How a nanobody meets a bacterial aminopeptidase, one substitution at a time

The surface this binder covers is a shallow, mostly greasy patch where helices, the edges of strands and an exposed loop come together, with a few charged residues around it. It belongs to an aminopeptidase from Bacilli, and the binder is a nanobody, a single antibody domain. Every structure here is a computed model, and every verdict comes from predicted interface scores, not from measured affinities.

The target, possibly one domain of the full protein, reads: MTSTKKNESISEAALIKYANLAVQIGVNVQKNQLVIVHSDLEHAEFARFVQKAAYKAGASNVVMDWTDEETTKQQLVYATVETIAEFPEWKILRHKAWINQGAAFIRIISETPGIYNTVPSNRMSLLQKTPRKYLNFYYEKTRSYEIRWNLVVVPSFTWATTLFPTFNKEEAVSKLWGMILKGARADGEHPFNDCKFMIKTWKLGKIF

The nanobody we begin with reads: EVQLVESGGGLVQAGGSLRLSCVASGILIDGKMMAWYRQPPGNERDWVATIIYSLLLYADSVKGRFTVSRDNAKNTLYLQMNSLEPEDTATYYCWDFSGEIWGQGTLVTVSS

Here is the predicted structure of the unmutated complex.
Amino acid sequence: MTSTKKNESISEAALIKYANLAVQIGVNVQKNQLVIVHSDLEHAEFARFVQKAAYKAGASNVVMDWTDEETTKQQLVYATVETIAEFPEWKILRHKAWINQGAAFIRIISETPGIYNTVPSNRMSLLQKTPRKYLNFYYEKTRSYEIRWNLVVVPSFTWATTLFPTFNKEEAVSKLWGMILKGARADGEHPFNDCKFMIKTWKLGKIF
Amino acid sequence: EVQLVESGGGLVQAGGSLRLSCVASGILIDGKMMAWYRQPPGNERDWVATIIYSLLLYADSVKGRFTVSRDNAKNTLYLQMNSLEPEDTATYYCWDFSGEIWGQGTLVTVSS
């Protein structure tokens, strides 16, 4: 903490700015474009900023594709191996439809430390391998620059408190946000100029 | 079974460089959040660096001197350590966030 005792909580304006960068620079959403936002429920507030930013940029529709790490954990613990290894045809078909409509994809990324520490390794392997098997056509198009996509890193509560164990939760999350925004070059006065470095994670999301 | 195995530690003089490796098995590190920690003799483990896709985060004490990276094809995490100082002497561990899995560590000793 600084000697000034300022409230250094990350501001809503900073999060809205980051969301605008993901939309405008990350995938450069076009007028009347479909946008798909992938996010865990823990990050729903930031995901809603991204959705709003996409509509303001002219998206025709924004589809929110939610996940929940706790629900995933329960499936990994309690479901059969056969169920974990399944990938429903409707998930395959919706990806094909999204790609055929020229959608842009924004994936909000974080992890909760320890969330899967009690899950047997064979079940963890299936979680990783199954989408790679059934959605390979999608992943090939991301690697070939045929679709627009961007990854946007956000803190999780447990990640923040693990990294900063002497801070309370709010302070730890705010500090981690500051580090992420700085690392992504999104915390300056002129983020559109600076964020060109942030969006280099995957060339596939860049506008050339 | 998930295992993380660090290597590349050793004795180096101040100002020198080392590259640490962490080979993962039982999981794919592609797309996972991974970190390096270090434990100086007689002290608590300290965070060193985190890698999340292309986003790299560093502790202030190592910023500008250390670089974290990974090779997804080899399932290996790296830590390039340059301009080493005696205060960098520690056992270095790689860490898998979601599994909370630690490697066994590799000792780095920096002599003055």

Residues are numbered sequentially along each chain, not by an antibody scheme. In the starting model, the binder's CDR1 lies by target residues Gln128 and Arg132, its CDR2 covers a greasy area including Val153, Trp159 and Met179, and its CDR3 runs along the target loop from Pro113 to Asn117. At each step, substitutions are made in the working design, the best one so far, and they stay only if the prediction improves.

Should I expect p.Leu28Asn with p.Tyr53Phe to leave predicted binding to the target intact, or change it? Change it, much for the worse. Leu28, in CDR1, rests on the target's Gln128 and bonds to it through its backbone; Asn28 has no steady contact. Phe53, in CDR2, keeps Leu151 but loses Ile109. The whole pose shifts, costing Asp30 its salt bridge with Arg132 and Met33 and Phe97 their backbone hydrogen bonds, while Phe97 gains contact with Glu111. Polar Asn probably suits Leu28's place poorly, though the pair can't be separated.

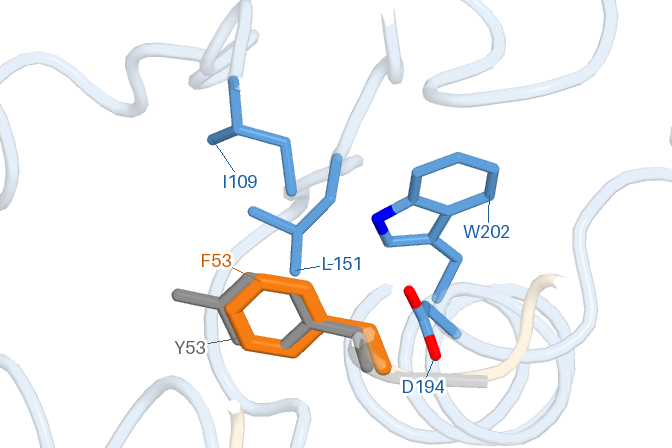
Close-up of p.Tyr53Phe, with the old side chain gray, the new one orange and the target's residues, including Ile109 and Leu151, blue. Only one of the repeated predictions is pictured each time, with dashes for its possible hydrogen bonds; the text goes by what most predictions agree on, which may be fewer bonds.

Does the p.Met33Gln variant still hold onto the target as well as before? No, the model expects it to hold on less well. Met33, in CDR1, touches the target's Ser110, Glu111 and Trp159, and its backbone bonds to Glu111. Gln33 keeps only Trp159. A polar side chain is probably a weaker partner for this spot than greasy Met.

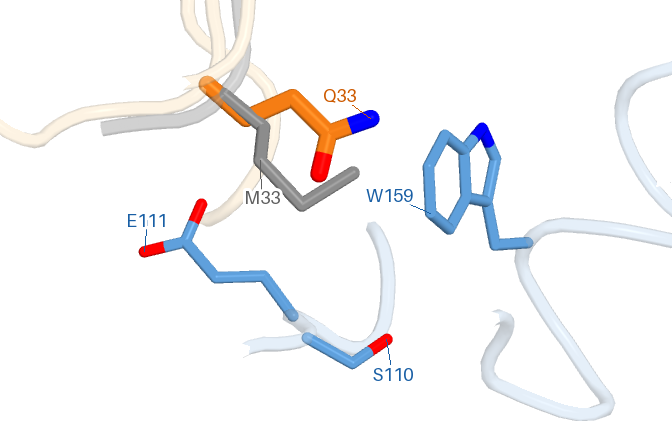
Close-up of p.Met33Gln beside target residues Ser110, Glu111 and Trp159.

Does p.Ile27Gln with p.Ser98Leu leave predicted binding intact? No, it impairs it badly. Ile27, in CDR1, only grazes the target's Gln128, but Ser98, in CDR3, pairs backbone to backbone with Gly114, Ile115 and Tyr116. The variant can't be placed on the target with confidence, so it has no new contacts to read. Bulky Leu may disturb that close pairing, but Gln27 could also share the blame.

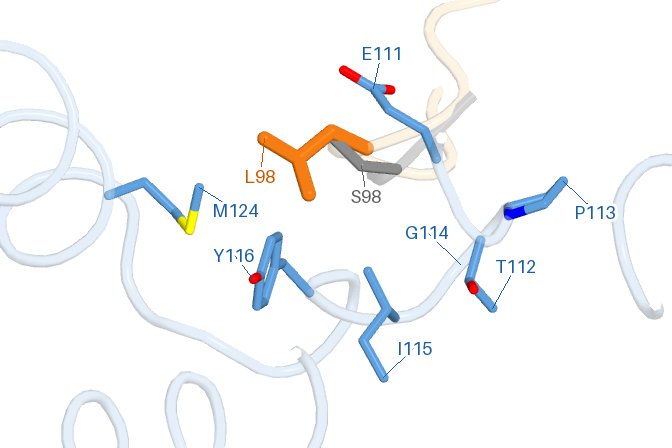
Close-up of p.Ser98Leu, laid onto the earlier design's pose, near target residues Gly114, Ile115 and Tyr116.

Should I expect p.Asp30Tyr with p.Ser54Thr to leave predicted binding intact, or change it? Change it, for the worse. Asp30, in CDR1, forms a salt bridge with the target's Arg132, and Tyr30 finds no steady partner. In CDR2, Ser54 touches Thr201, a contact Thr54 doesn't keep. Losing the negative charge opposite Arg132 is a likely cause, but the two changes were made together.

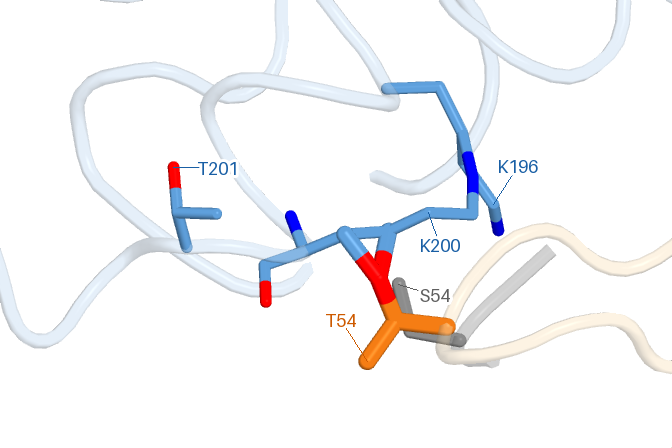
Close-up of p.Ser54Thr near target residues Lys196, Lys200 and Thr201.

Does the p.Gly99Ala variant still hold on as well as before? No, it is predicted to hold on less well. Gly99, in CDR3, brushes the target's Asn117; Ala99 brushes Asn117 and Tyr116, and Ile52 even gains contact with Ile109. These contacts don't explain the decline.

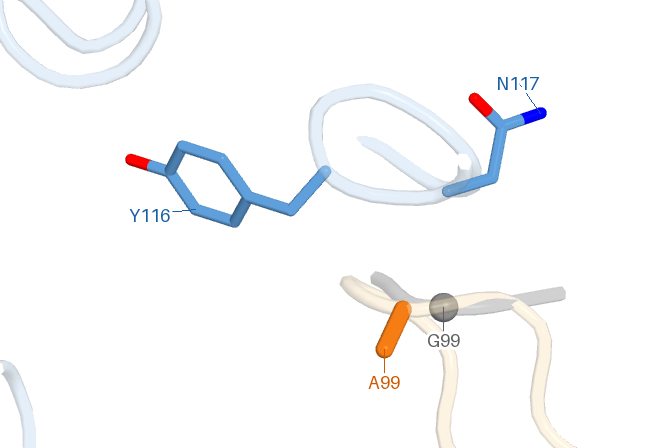
Close-up of p.Gly99Ala beside target residues Tyr116 and Asn117.

Does p.Ser54Val with p.Glu100Leu leave predicted binding intact? Yes, essentially untouched, so the working design stays as it was. Val54 trades Thr201 for a glancing touch on Lys200. In CDR3, Glu100 lies against the target's Pro113 and Gly114 and hydrogen-bonds to Asn117; Leu100 gives up that bond but lies against all three. Elsewhere, Ile52 gains Ile109 while Trp95 loses Pro113. Greasy contact may be making up for the lost polar one.

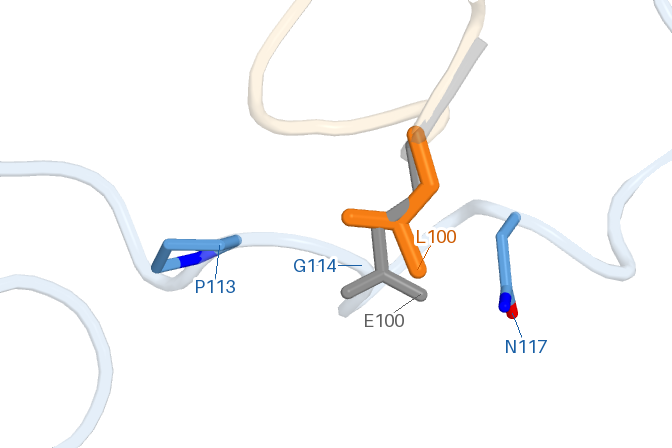
Close-up of p.Glu100Leu beside target residues Pro113, Gly114 and Asn117.

Should I expect p.Thr50Asp with p.Ser98Asp to leave predicted binding intact, or change it? Change it, much for the worse. Thr50, in CDR2, barely meets the target's Trp159, whereas Ser98 carries the backbone pairing with Gly114, Ile115 and Tyr116. Again the variant has no reliable placement. Two added negative charges, one of them near Glu111, are a plausible cause, but the model can't say which matters more.

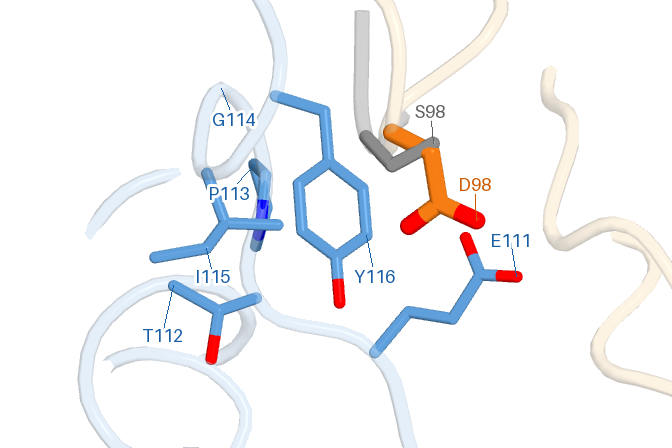
Close-up of p.Ser98Asp, laid onto the earlier design's pose, near target residues Glu111, Gly114 and Tyr116.

Does the p.Leu28Ile plus p.Gly99Arg variant still hold on as well as before? Yes, and even better, by prediction. Ile28 keeps the backbone bond to the target's Gln128 while its side chain leans on Lys129 and Arg132 instead. Arg99 reaches further than Gly99 could: its side chain hydrogen-bonds to the backbone of Val119 and rests on Met124. That longer reach may be what helps, though the pair was tested only together. Both substitutions join the working design.

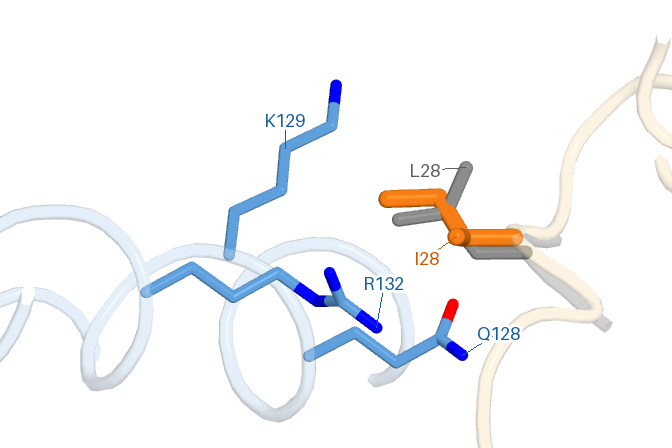
Close-up of p.Leu28Ile beside target residues Gln128, Lys129 and Arg132.

Does p.Ile28Val with p.Arg99Leu leave predicted binding intact? Yes, essentially untouched, and neither substitution is kept. Val28 still bonds to the target's Gln128 through its backbone but loses the side-chain contacts with Lys129 and Arg132. Leu99 gives up the bond to Val119, keeps Met124 and adds Tyr116. A loss at the smaller Val28 may be offsetting a gain at Leu99.

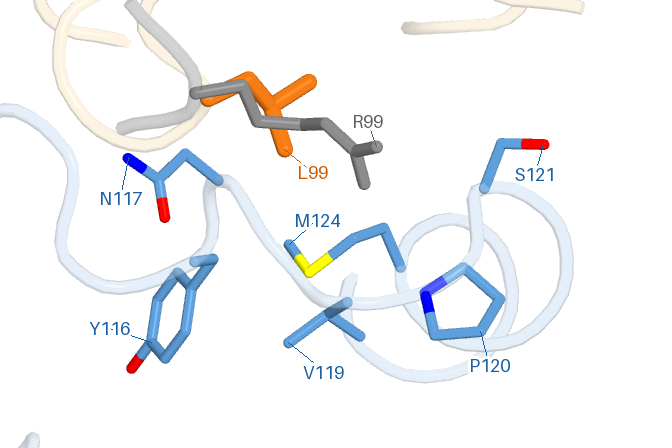
Close-up of p.Arg99Leu beside target residues Tyr116, Val119 and Met124.

Should I expect p.Tyr58Val to leave predicted binding intact, or change it? Leave it intact; the working design doesn't change. Tyr58, at the end of CDR2, only grazes the target's Met179, and so does Val58. With so little contact to lose, the large change in size probably matters little.

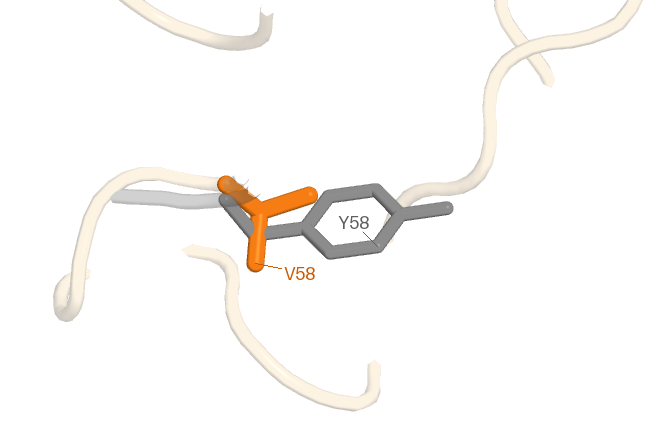
Close-up of p.Tyr58Val, with no target residue close enough to be drawn.

Does the p.Tyr53Phe plus p.Leu57Arg variant still hold on as well as before? No, it is predicted to hold on far less well. Leu57, in CDR2, nestles against the target's Trp159, Met179 and Ile180, and Tyr53 touches Ile109 and Leu151. The variant has no dependable pose. A positive charge among such greasy neighbors is the likelier culprit, but Phe53 can't be cleared.

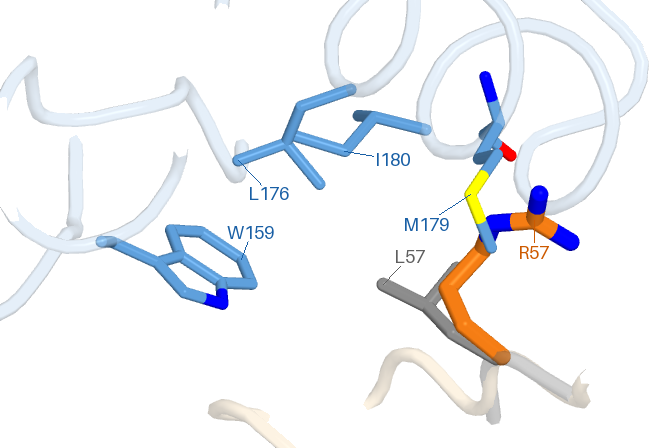
Close-up of p.Leu57Arg, laid onto the earlier design's pose, near target residues Trp159, Met179 and Ile180.

Does p.Lys32Pro leave predicted binding intact? No, it impairs it. Lys32, in CDR1, has only slight contact with the target's Glu111 and Gln128, and Pro32 has the same. Ile52, over in CDR2, loses Trp159. Removing a positive charge near Glu111 may contribute, but the contacts explain little.

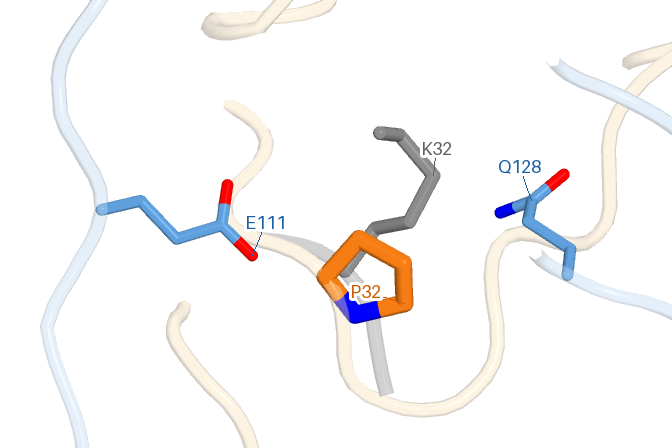
Close-up of p.Lys32Pro beside target residues Glu111 and Gln128.

Should I expect p.Arg99Leu, now on its own, to leave predicted binding intact, or change it? Change it, for the better. As before, the side chain exchanges its hydrogen bond to the target's Val119 for contact with Tyr116, and keeps Met124. Here Ile28 stays in place, so the gain belongs to Leu99 alone. A greasy side chain probably suits Tyr116 and Met124 better than a charged one. Leu99 is carried forward.

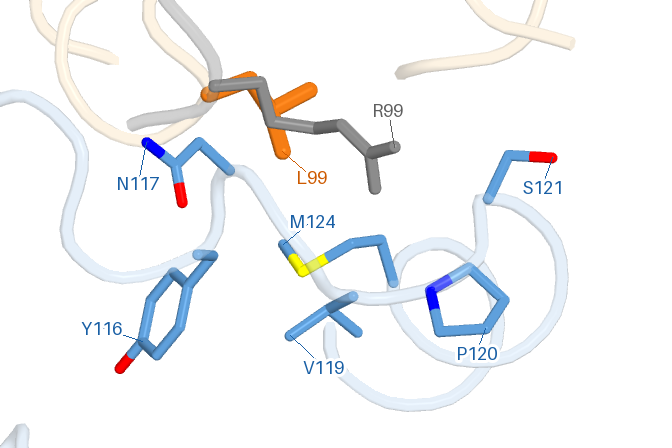
Close-up of p.Arg99Leu on its own, with target residues Tyr116, Val119 and Met124.

Does the p.Ile28Leu plus p.Ile52Ala variant still hold on as well as before? Yes, and even better, by prediction. Leu28 restores the original residue, keeping the backbone bond to the target's Gln128 and the contact with Arg132. Ala52, in CDR2, keeps Val153 but gives up Trp159. Phe97 gains Glu111, while Lys32 loses a salt bridge with Glu111 and Ser98 a backbone bond with Asn117. On balance the contacts don't account for the gain, and the two changes can't be told apart. Both are carried forward.

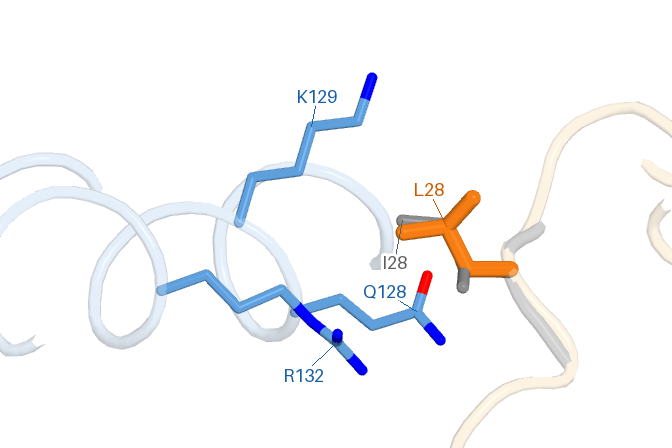
Close-up of p.Ile28Leu beside target residues Gln128, Lys129 and Arg132.

Does p.Asp30Gln with p.Leu99Phe leave predicted binding intact? No, it impairs it. Gln30 still lies against the target's Arg132 but loses both the salt bridge and the backbone bond. Phe99 touches Tyr116 and Met124, just as Leu99 does. Lys32 and Ser98 gain polar contacts with Glu111, and Ser98 also pairs with Asn117, yet the ranking falls. The missing charge at position 30 is a reasonable suspect, not a proven one.

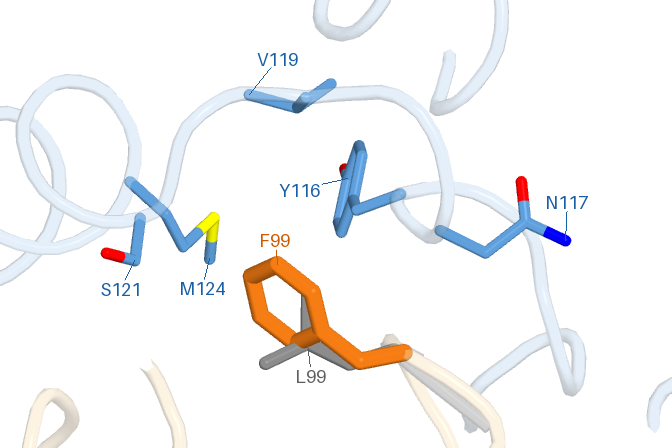
Close-up of p.Leu99Phe beside target residues Tyr116 and Met124.

Should I expect p.Ile27Leu with p.Phe97Tyr to leave predicted binding intact, or change it? Change it, much for the worse. Leu27 grazes the target's Gln128 just as Ile27 does. Tyr97, in CDR3, keeps Pro113, Trp159 and the backbone bond to Gly114, and adds a hydrogen bond to Trp159, but loses Glu111. Lys32 and Ser98 gain polar contacts too. The added hydroxyl may fit poorly in a greasy setting, but the contacts don't explain so large a drop.

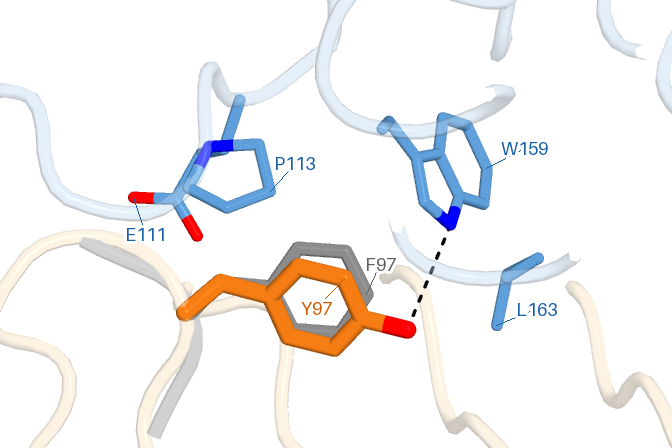
Close-up of p.Phe97Tyr beside target residues Glu111, Pro113 and Trp159.

The best design is therefore the one holding Leu28, Ala52 and Leu99. It differs from the start at just two positions, p.Ile52Ala and p.Gly99Leu, and is predicted to bind far better, with a confidently modelled interface.

Its sequence reads: EVQLVESGGGLVQAGGSLRLSCVASGILIDGKMMAWYRQPPGNERDWVATIAYSLLLYADSVKGRFTVSRDNAKNTLYLQMNSLEPEDTATYYCWDFSLEIWGQGTLVTVSS

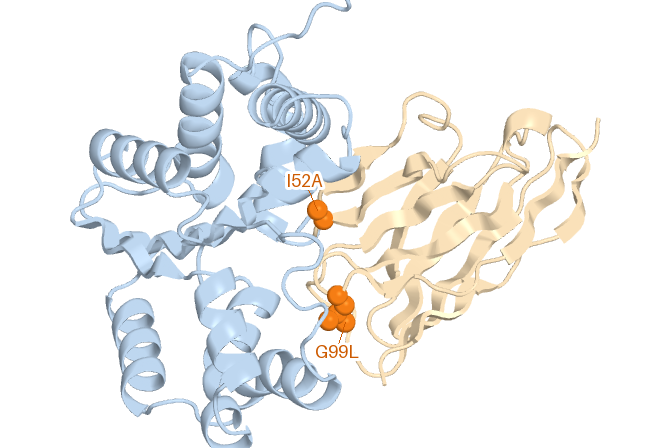
The whole final complex, with the target pale blue, the binder pale orange and the side chains that differ from the start shown as orange spheres.

What, then, does this target want from a binder? The predictions favor greasy side chains over its greasy patch: Met33 and Leu57 facing Trp159, with Leu57 also on Met179 and Ile180, and Phe97 between Pro113 and Trp159. Polar Gln at 33 is disfavored on its own evidence; Arg at 57 and Tyr at 97 fared badly only in pairs. Position 99 favors Leu, which meets Tyr116 and Met124, over Arg, and Ala did worse than Gly there. Position 28 seems to want a greasy residue, with Leu or Ile safer than Asn. Position 30 favors a negative charge facing Arg132, since both replacements came with a decline, each alongside another change. Ser98 is best left small and uncharged, where its backbone can pair with the loop at Gly114 to Tyr116. Ala at 52 is compatible with the best prediction, though its own share is unknown. Position 58 looks free to vary, while proline at 32 is best avoided.